Client: The target is a bacterial YdhG-like domain-containing protein, and the binder is a 79-residue minibinder.
Target sequence: MVQSKAKTIPSYLKEITPQNKKLIQEVREVILKNIDPLFEENMNWGMISYEIPLKIYPDTYNKKPLMYMALAAQKNNISLYLMCTYQNEKLNDQLLKGFDNIDKKPNMGKSCIRFKQTEDIPLKVIGKIIKKITLKKFIKNFEEAISSKIRNCD
Starting binder sequence: SEEALKRLVEFLKQFFPKEDIDMAVDMYKKGELTEEQRRIFELLLELAKDDPQDAKAPIINIFFVLMKKVKKSIEEAKQ

Here is the predicted structure of the unmutated complex.
Amino acid sequence: MVQSKAKTIPSYLKEITPQNKKLIQEVREVILKNIDPLFEENMNWGMISYEIPLKIYPDTYNKKPLMYMALAAQKNNISLYLMCTYQNEKLNDQLLKGFDNIDKKPNMGKSCIRFKQTEDIPLKVIGKIIKKITLKKFIKNFEEAISSKIRNCD
Amino acid sequence: SEEALKRLVEFLKQFFPKEDIDMAVDMYKKGELTEEQRRIFELLLELAKDDPQDAKAPIINIFFVLMKKVKKSIEEAKQ
């Protein structure tokens, strides 16, 4: 498992295959169209990261921005990391319904959607889910969502 | 498990300072974390047990929460 060392999105896009670049750009377009514009798109964590600017939420660990979602080309797939569906069962259910509506079986990890073609994921539904969580709403609920997870993990 | 801890540490080293990872692990092993901090650490172990890449975003964000709480506890103990 090798993380990209690229420090900018243009440099990252040069590292990946033309096919993966196309897929990444299609998903980026959906994200940027729907995401609260207060989030910033940066290269961080070896991924294209959609994060809260430190000037808005400075109470972070090691002065690193808190991440809302991320997009990365992996060895065998593209991974879209969605904190909102990890943290919210209703949004996760909406995502799963989106897969049913396009007659595709989800390929999902604990917090990510894996795909090799954009036709295999419900991009329109993903855009709607992204739009539901404003930056302010994400901040409000972030630590409570984690607290809920530790109460139910055992 | 010891395997999950190894996977978690190797994953975290890619993104976070070694000294902070070592401190959190040492405190966990010595029973020095608060009950809440311990449960957060165990959530990280659960997320990392198979393939931490599947849970990359939550592992990063949850480690943020853990370290904020640990460092706050240490700072409060100095007062």
Where on the target does this binder sit?

Consultant: Mostly through its helix 4, residues 56 to 71, which runs past the target's Trp45, Tyr61, Met67, Tyr81, Met83, Phe142 and Ile146. The loop before it, residues 53 to 55, meets the target's Met1, Tyr81, Lys110 and Ser111, and Asp54 there forms a salt bridge with Arg114. Helix 1 reaches the target's Gln3 and Trp45, while helix 3 lies near Ile150. The structures and binding effects discussed here are all computed estimates, and only experiments could confirm them.

Client: The first candidate is p.Phe15Gly, in helix 1. Phe15 rests against the target's Gln3 and Trp45. What happens when that ring is removed?

Consultant: The substitution is predicted to be neutral, so the baseline stays as it is. Gly15 only grazes Trp45, and some neighboring contacts with Gln3 go too. Perhaps the ring sits at the edge of the interface and adds little.

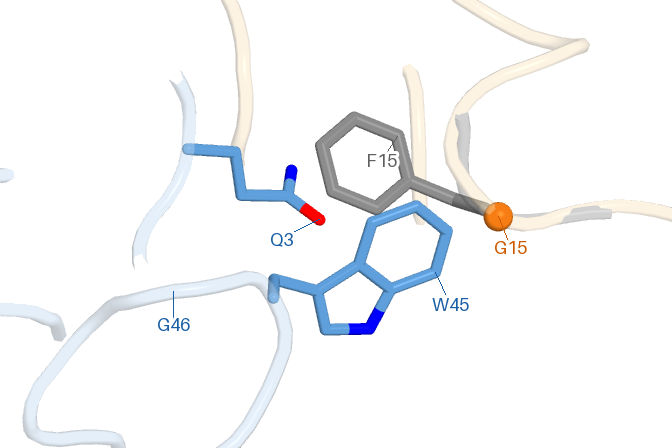
p.Phe15Gly beside the target's Gln3, Trp45 and Gly46, with the old side chain in gray, the new one in orange and the target in blue. Only one of the repeated predictions is pictured each time, with dashes for its possible hydrogen bonds; the text counts only contacts that most of the models share.

Client: Next is p.Phe64Ser, in the middle of helix 4. Phe64 lies against the target's Trp45, Tyr61, Lys64 and Leu66. Does a small polar residue do as well?

Consultant: It is computed to be neutral, and the baseline is unchanged. Ser64 keeps only Tyr61, and the side chain of Lys56 loses its hydrogen bond to the backbone of Trp45. The contacts alone would suggest a penalty, so they don't explain this result.

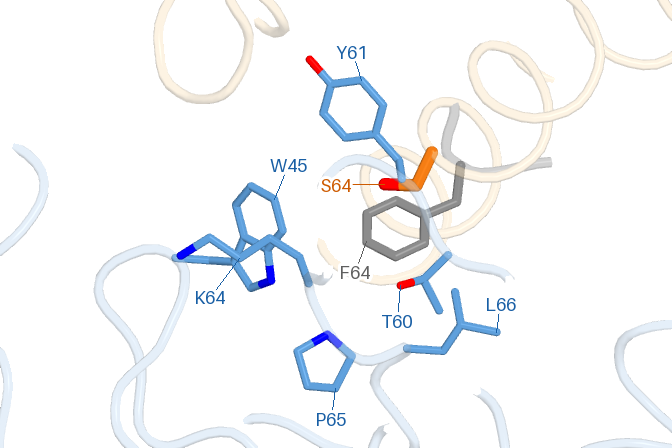
p.Phe64Ser near the target's Trp45, Tyr61, Lys64 and Leu66.

Client: In the loop before helix 4, Gln53 touches the target's Met1 and Gln74, and hydrogen-bonds with Gln3, Gln74 and Tyr81. The candidate is p.Gln53Tyr.

Consultant: No real change is predicted, so the baseline holds. Tyr53 sits against Met1, bonds to that residue's backbone and keeps its own backbone hydrogen bond to Tyr81, but the links to Gln3 and Gln74 are gone. The new contacts with Met1 may roughly offset those losses.

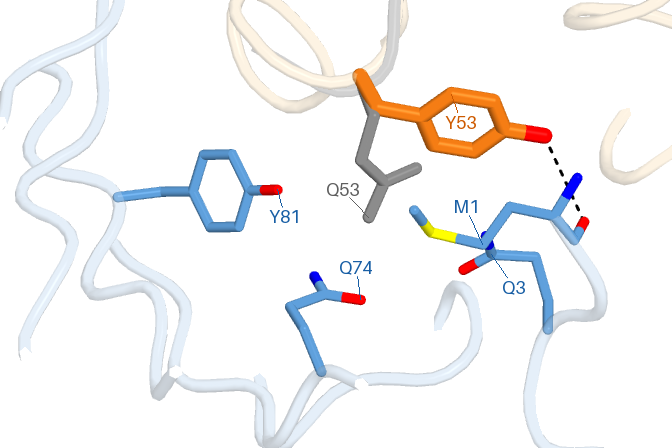
p.Gln53Tyr facing the target's Met1, Gln3, Gln74 and Tyr81.

Client: And p.Gln53Arg, at the same position and from the same baseline?

Consultant: This one is predicted to bind more weakly and is not kept. Arg53 makes only slight contact with Met1 and Tyr81, and hydrogen bonds made by Asp54 and Lys56 disappear as well. A likely reason is that the long, charged side chain finds no partner here, whereas Tyr53 holds on to Met1.

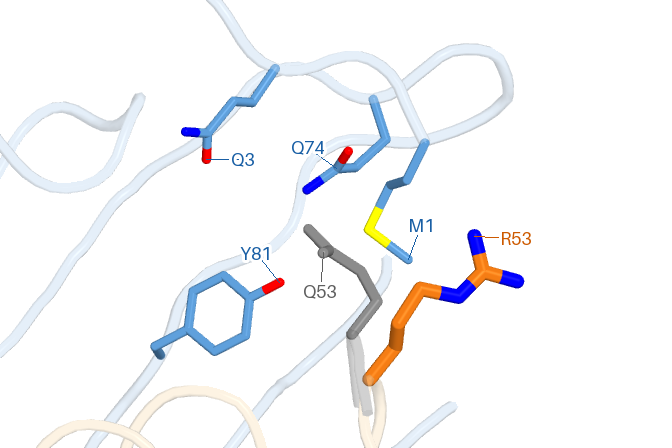
p.Gln53Arg facing the target's Met1, Gln3, Gln74 and Tyr81.

Client: Pro58 lies in the first turn of helix 4, against the target's Met83, Tyr86 and Ser111. What does p.Pro58Glu do?

Consultant: It is predicted to bind more tightly, and it becomes the baseline. Glu58 still rests against Met83 and Tyr86, and it adds a hydrogen bond with the target's Gln87. The gain probably comes from adding a polar partner while keeping most of the existing contact.

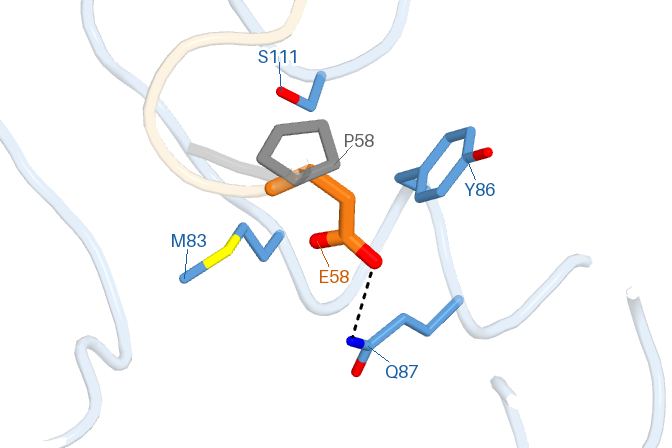
p.Pro58Glu near the target's Met83, Tyr86, Gln87 and Ser111.

Client: With Glu58 in place, the next candidate is p.Ala55Val. Ala55, in the loop, makes only light contact with the target's Lys110 and Ser111. Is there room for a larger side chain?

Consultant: The substitution is predicted to weaken binding, so the baseline keeps Ala55. Val55 does press more fully against Lys110, but the backbone hydrogen bond from Glu46 to Lys110 is lost, as is the one between Gln53 and Gln74. The added bulk may disturb a close fit.

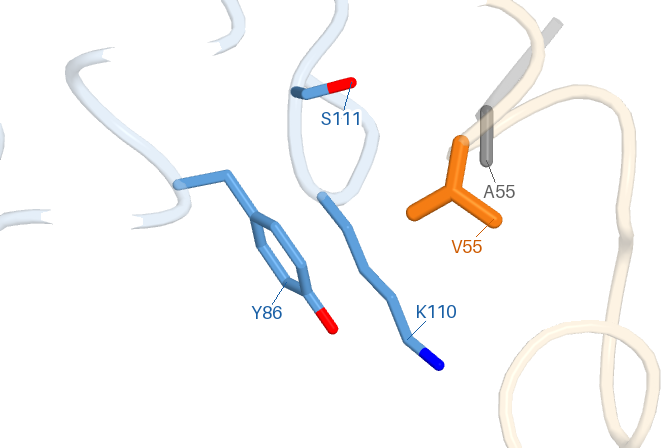
p.Ala55Val beside the target's Tyr86, Lys110 and Ser111.

Client: In helix 1, Gln14 hydrogen-bonds with the target's Gln3 and lies against it. How does p.Gln14Ser fare?

Consultant: It underperforms the baseline in silico and is dropped. Ser14 has no lasting contact with the target. Serine is polar too, but it is probably too short to reach Gln3.

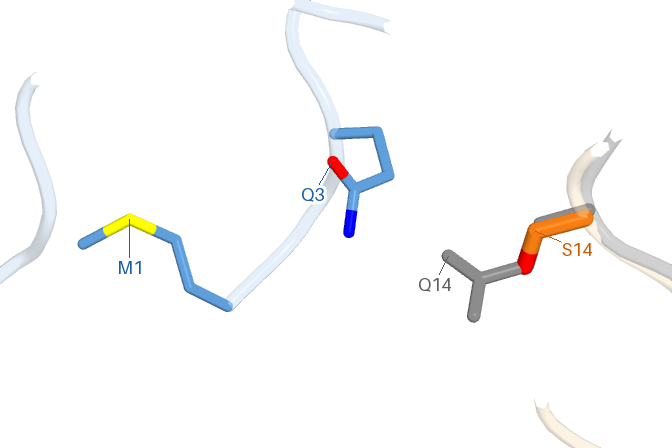
p.Gln14Ser near the target's Met1 and Gln3.

Client: Ala57, at the start of helix 4, sits against the target's Met67, Tyr81 and Met83. The candidate is p.Ala57Gly, which removes just a methyl group.

Consultant: It is predicted to be strongly deleterious, and the baseline stays. Gly57 only brushes Met67 and Met83 and no longer meets Tyr81. Contacts made by Gln14, Phe16 and Glu46 are lost too. Glycine offers no side chain and also loosens a helix, and either could contribute.

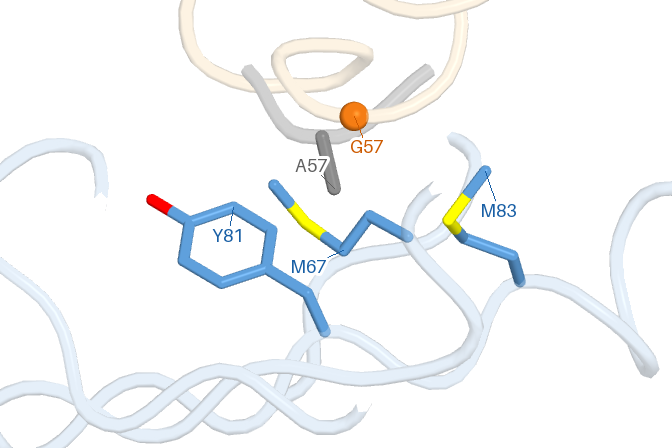
p.Ala57Gly among the target's Met67, Tyr81 and Met83.

Client: What about p.Ala57Pro, at that same position?

Consultant: It outperforms the baseline in silico and replaces it. Pro57 touches the same three residues, Met67, Tyr81 and Met83. Nearby, Asp54 gains contact with Lys110 and a backbone-to-backbone hydrogen bond with Cys112, though a few other hydrogen bonds are lost. Proline is rigid and is well tolerated in a helix's first turn, so it may hold this segment in place.

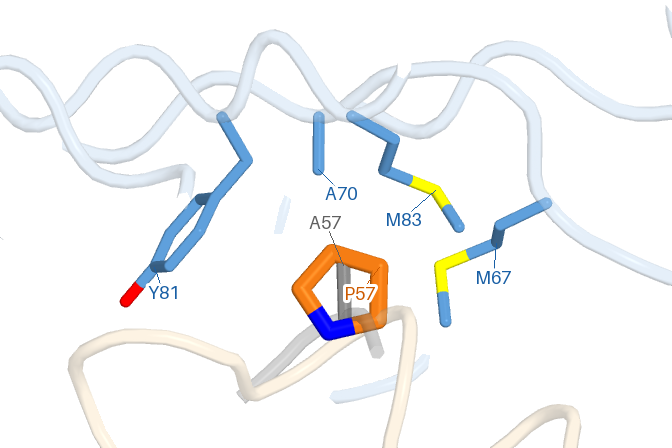
p.Ala57Pro among the target's Met67, Ala70, Tyr81 and Met83.

Client: The baseline now carries Pro57 and Glu58. Pro57 touches the target's Met67, Tyr81 and Met83, and the candidate is p.Pro57Trp. Does a large aromatic find more to hold?

Consultant: It finds more contact, yet it is predicted to bind more weakly, so Pro57 stays. Trp57 adds Trp45 and Met47 to the residues already touched, while Phe15, Glu36 and Gln53 each lose a contact elsewhere. The ring is probably too large to fit without shifting the rest of the binder.

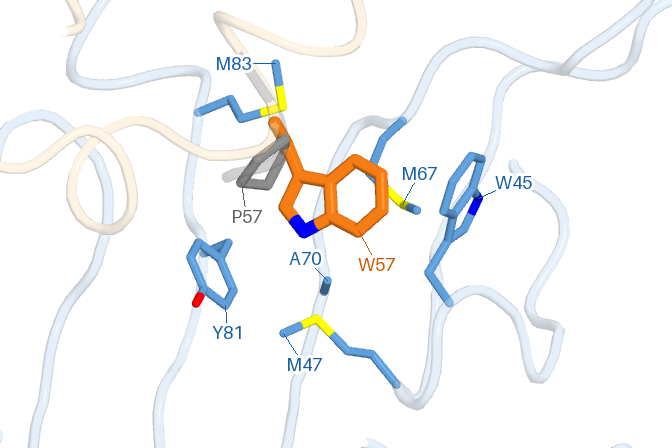
p.Pro57Trp among the target's Trp45, Met47, Met67, Tyr81 and Met83.

Client: Back in the loop, Ala55 now rests against the target's Lys110. The candidate is p.Ala55His.

Consultant: It is predicted to weaken binding by a large margin and is rejected. His55 reaches both Tyr86 and Lys110, but Asp54 loses its contact with Lys110 and its backbone bond with Cys112. As with valine, size looks like the problem.

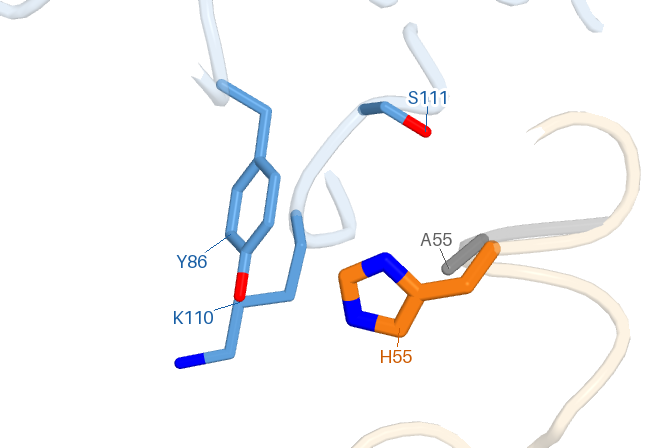
p.Ala55His beside the target's Tyr86, Lys110 and Ser111.

Client: At position 64, Phe64 still covers the target's Trp45, Tyr61, Lys64 and Leu66. What does p.Phe64Met do?

Consultant: It is predicted to strengthen binding, and it becomes the baseline. Met64 keeps Trp45, Tyr61 and Lys64, and exchanges Leu66 for Thr60. Farther along the helix, Lys71 now meets Tyr61. Methionine is hydrophobic but more flexible than phenylalanine, which may let it settle better on this uneven patch.

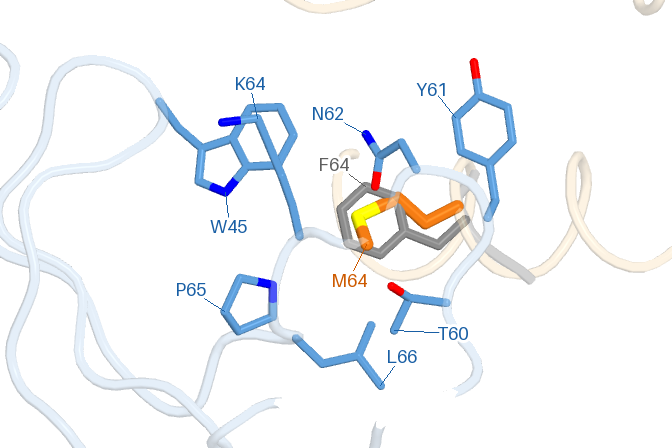
p.Phe64Met near the target's Trp45, Thr60, Tyr61 and Lys64.

Client: Helix 3 next. Glu36 lies against the target's Ile150, and the candidate is p.Glu36Asp.

Consultant: It is computed to be neutral, so the baseline is unchanged. Asp36 is one carbon shorter and only just meets Ile150. The charge is the same, and the lost contact was probably worth little.

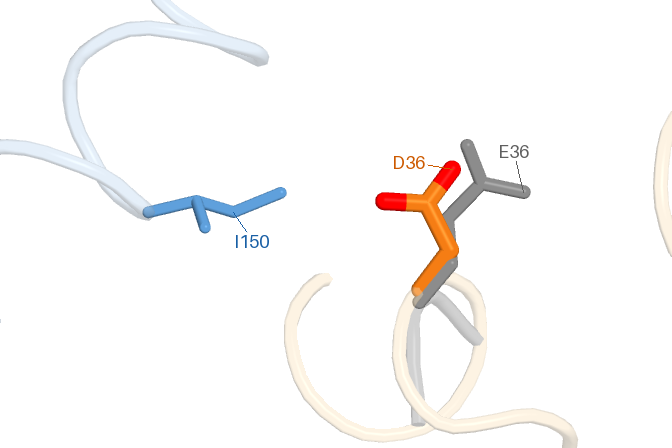
p.Glu36Asp beside the target's Ile150.

Client: Gln53 now touches Met1 and keeps its backbone hydrogen bond to the target's Tyr81. Does p.Gln53Glu change anything?

Consultant: Not noticeably: it is predicted to perform on a par with the baseline, which stays. Glu53 gives up Met1, gains a hydrogen bond with Gln3 and keeps the backbone bond to Tyr81. One modest contact seems to replace another.

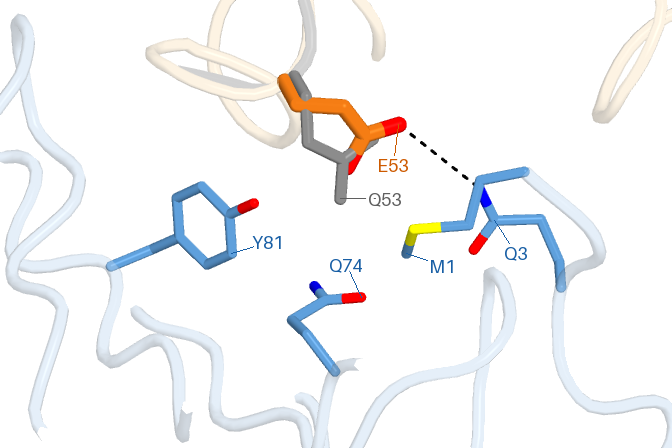
p.Gln53Glu facing the target's Met1, Gln3, Gln74 and Tyr81.

Client: In helix 3, Leu43 rests against the target's Lys149. Might p.Leu43Glu pair with that lysine?

Consultant: The opposite charges make that plausible, but no such pairing appears in the model. Glu43 has no steady contact with the target, and the substitution is predicted to be neutral. The baseline keeps Leu43, which probably sits at the rim and contributes little.

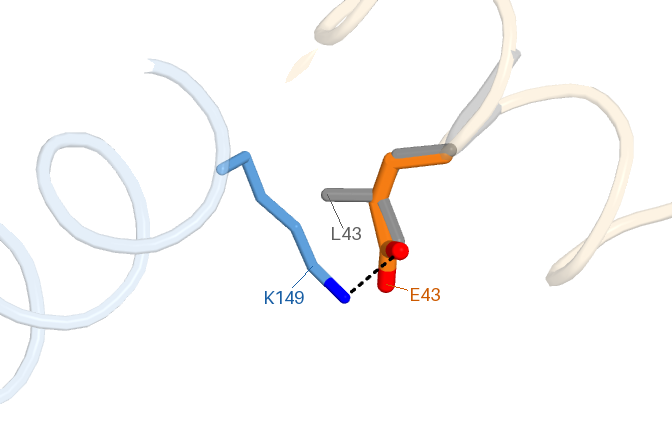
p.Leu43Glu near the target's Lys149.

Client: Position 64 again: Met64 touches the target's Trp45, Thr60, Tyr61 and Lys64. How does p.Met64Tyr compare?

Consultant: It is predicted to bind much more weakly, and Met64 remains. Tyr64 still meets Trp45, Tyr61 and Lys64, but Phe16 of the binder loses its hold on both Trp45 and Tyr61. The stiff, bulky ring may be crowding Phe16 out.

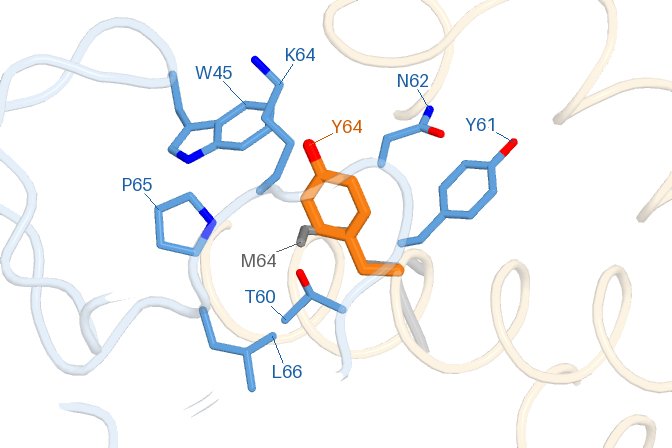
p.Met64Tyr near the target's Trp45, Thr60, Tyr61 and Lys64.

Client: Ile62, in helix 4, has only marginal contact with the target's Ile146. Can p.Ile62Trp do more there?

Consultant: It touches more but is predicted to be neutral, so the baseline holds. Trp62 covers Phe142, Ala145 and Ile146, and Glu46 and Asp50 form salt bridges with Lys110. Against that, Leu47 and Asp54 lose their contact with Lys110, and Asp54 loses its backbone bond with Cys112. Gains and losses may cancel.

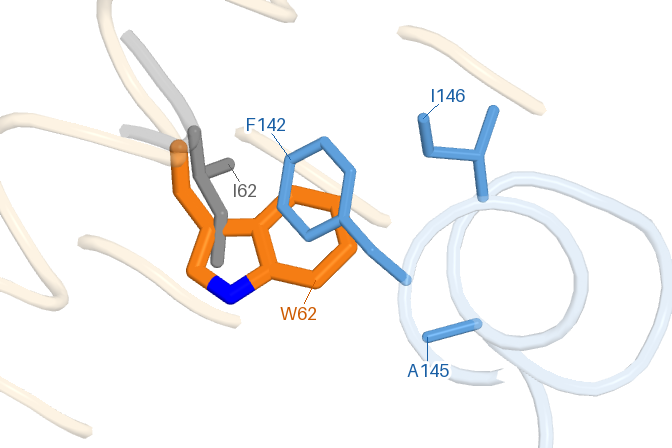
p.Ile62Trp against the target's Phe142, Ala145 and Ile146.

Client: With Met64 still lying against the target's Trp45, Thr60, Tyr61 and Lys64, what about a charged residue, p.Met64Asp?

Consultant: It is computed to be unfavorable, and the baseline stays. Asp64 keeps Thr60 and Tyr61, with a hydrogen bond to the backbone of Tyr61, but leaves Trp45 and Lys64. Phe16 also loses Tyr61. A short, charged side chain is probably a poor substitute for a hydrophobic one beside Trp45.

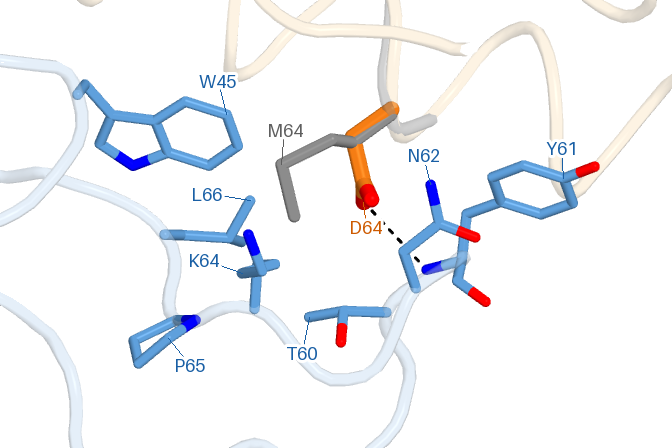
p.Met64Asp near the target's Trp45, Thr60, Tyr61 and Lys64.

Client: And p.Pro57Trp once more, now that Met64 is in the baseline? Pro57 still touches the target's Met67, Tyr81 and Met83.

Consultant: Here it is predicted to be strongly deleterious, and Pro57 is retained. Trp57 spreads over Trp45, Met47 and Ala70 as well, but Phe15 loses Gln3, Phe16 loses Trp45, and Gln53 loses its backbone bond to Tyr81. Excess size is again the likeliest reason.

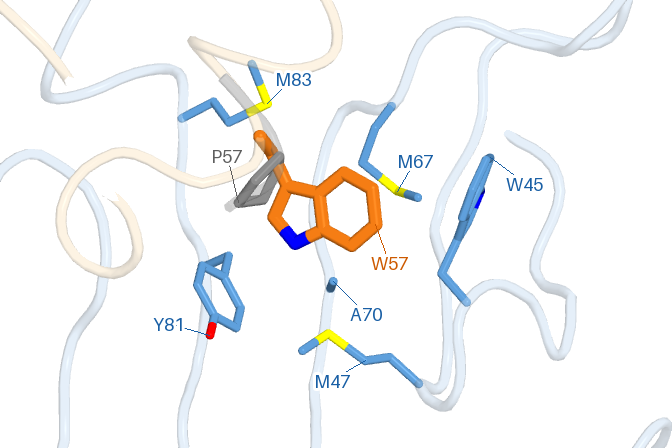
p.Pro57Trp among the target's Trp45, Met47, Met67, Ala70, Tyr81 and Met83.

Client: Which design comes out best overall, and what does it look like?

Consultant: The best is the baseline carrying p.Ala57Pro + p.Pro58Glu + p.Phe64Met, which is predicted to bind far more tightly than the starting design.
Final binder sequence: SEEALKRLVEFLKQFFPKEDIDMAVDMYKKGELTEEQRRIFELLLELAKDDPQDAKPEIINIFMVLMKKVKKSIEEAKQ

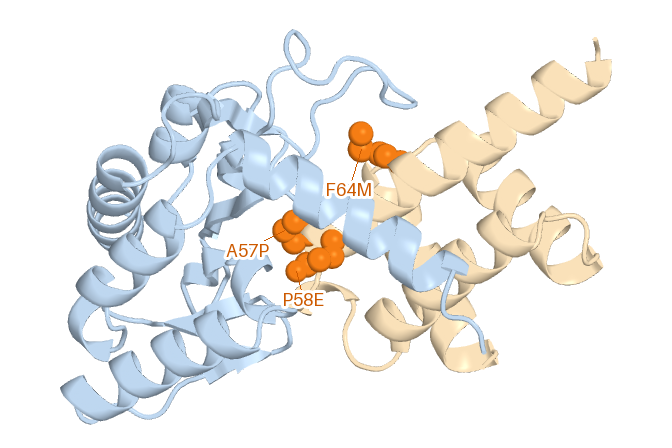
The whole final complex, with the target in pale blue, the binder in pale orange and the side chains that differ from the start as orange spheres.

Client: So what does this target want from a binder?

Consultant: The predictions favor care at the start of helix 4. Position 57 sits against Met67, Tyr81 and Met83 and wants a compact, rigid residue: proline is best, alanine is weaker, and glycine and tryptophan are both poor. At position 58, glutamate is favored over proline, probably for its polar contacts.

Position 64, facing Trp45 and Tyr61, favors flexible, hydrophobic methionine. Tyrosine and aspartate both fall short of it. Serine matching phenylalanine in the starting design is a reminder that hydrophobic contact isn't the whole story there.

In the loop, position 55 should stay small, since both valine and histidine are predicted to hurt. Position 53 accepts glutamine, tyrosine or glutamate, but not arginine. In helix 1, position 14 favors a side chain long enough to reach Gln3, although some neutral candidates also loosen that contact.

Positions 15, 36, 43 and 62 tolerate the substitutions tried, so they look like poor places to seek large gains. Asp54, which pairs with Arg114, and Lys56, which bonds to Gln3 and the backbone of Trp45, appear important in the model. Neither has been varied, so keeping them is a sensible precaution rather than a tested lesson.

Above all, more contact isn't always better: tryptophan at 57 and histidine at 55 both touch more of the target, yet are predicted to bind more weakly.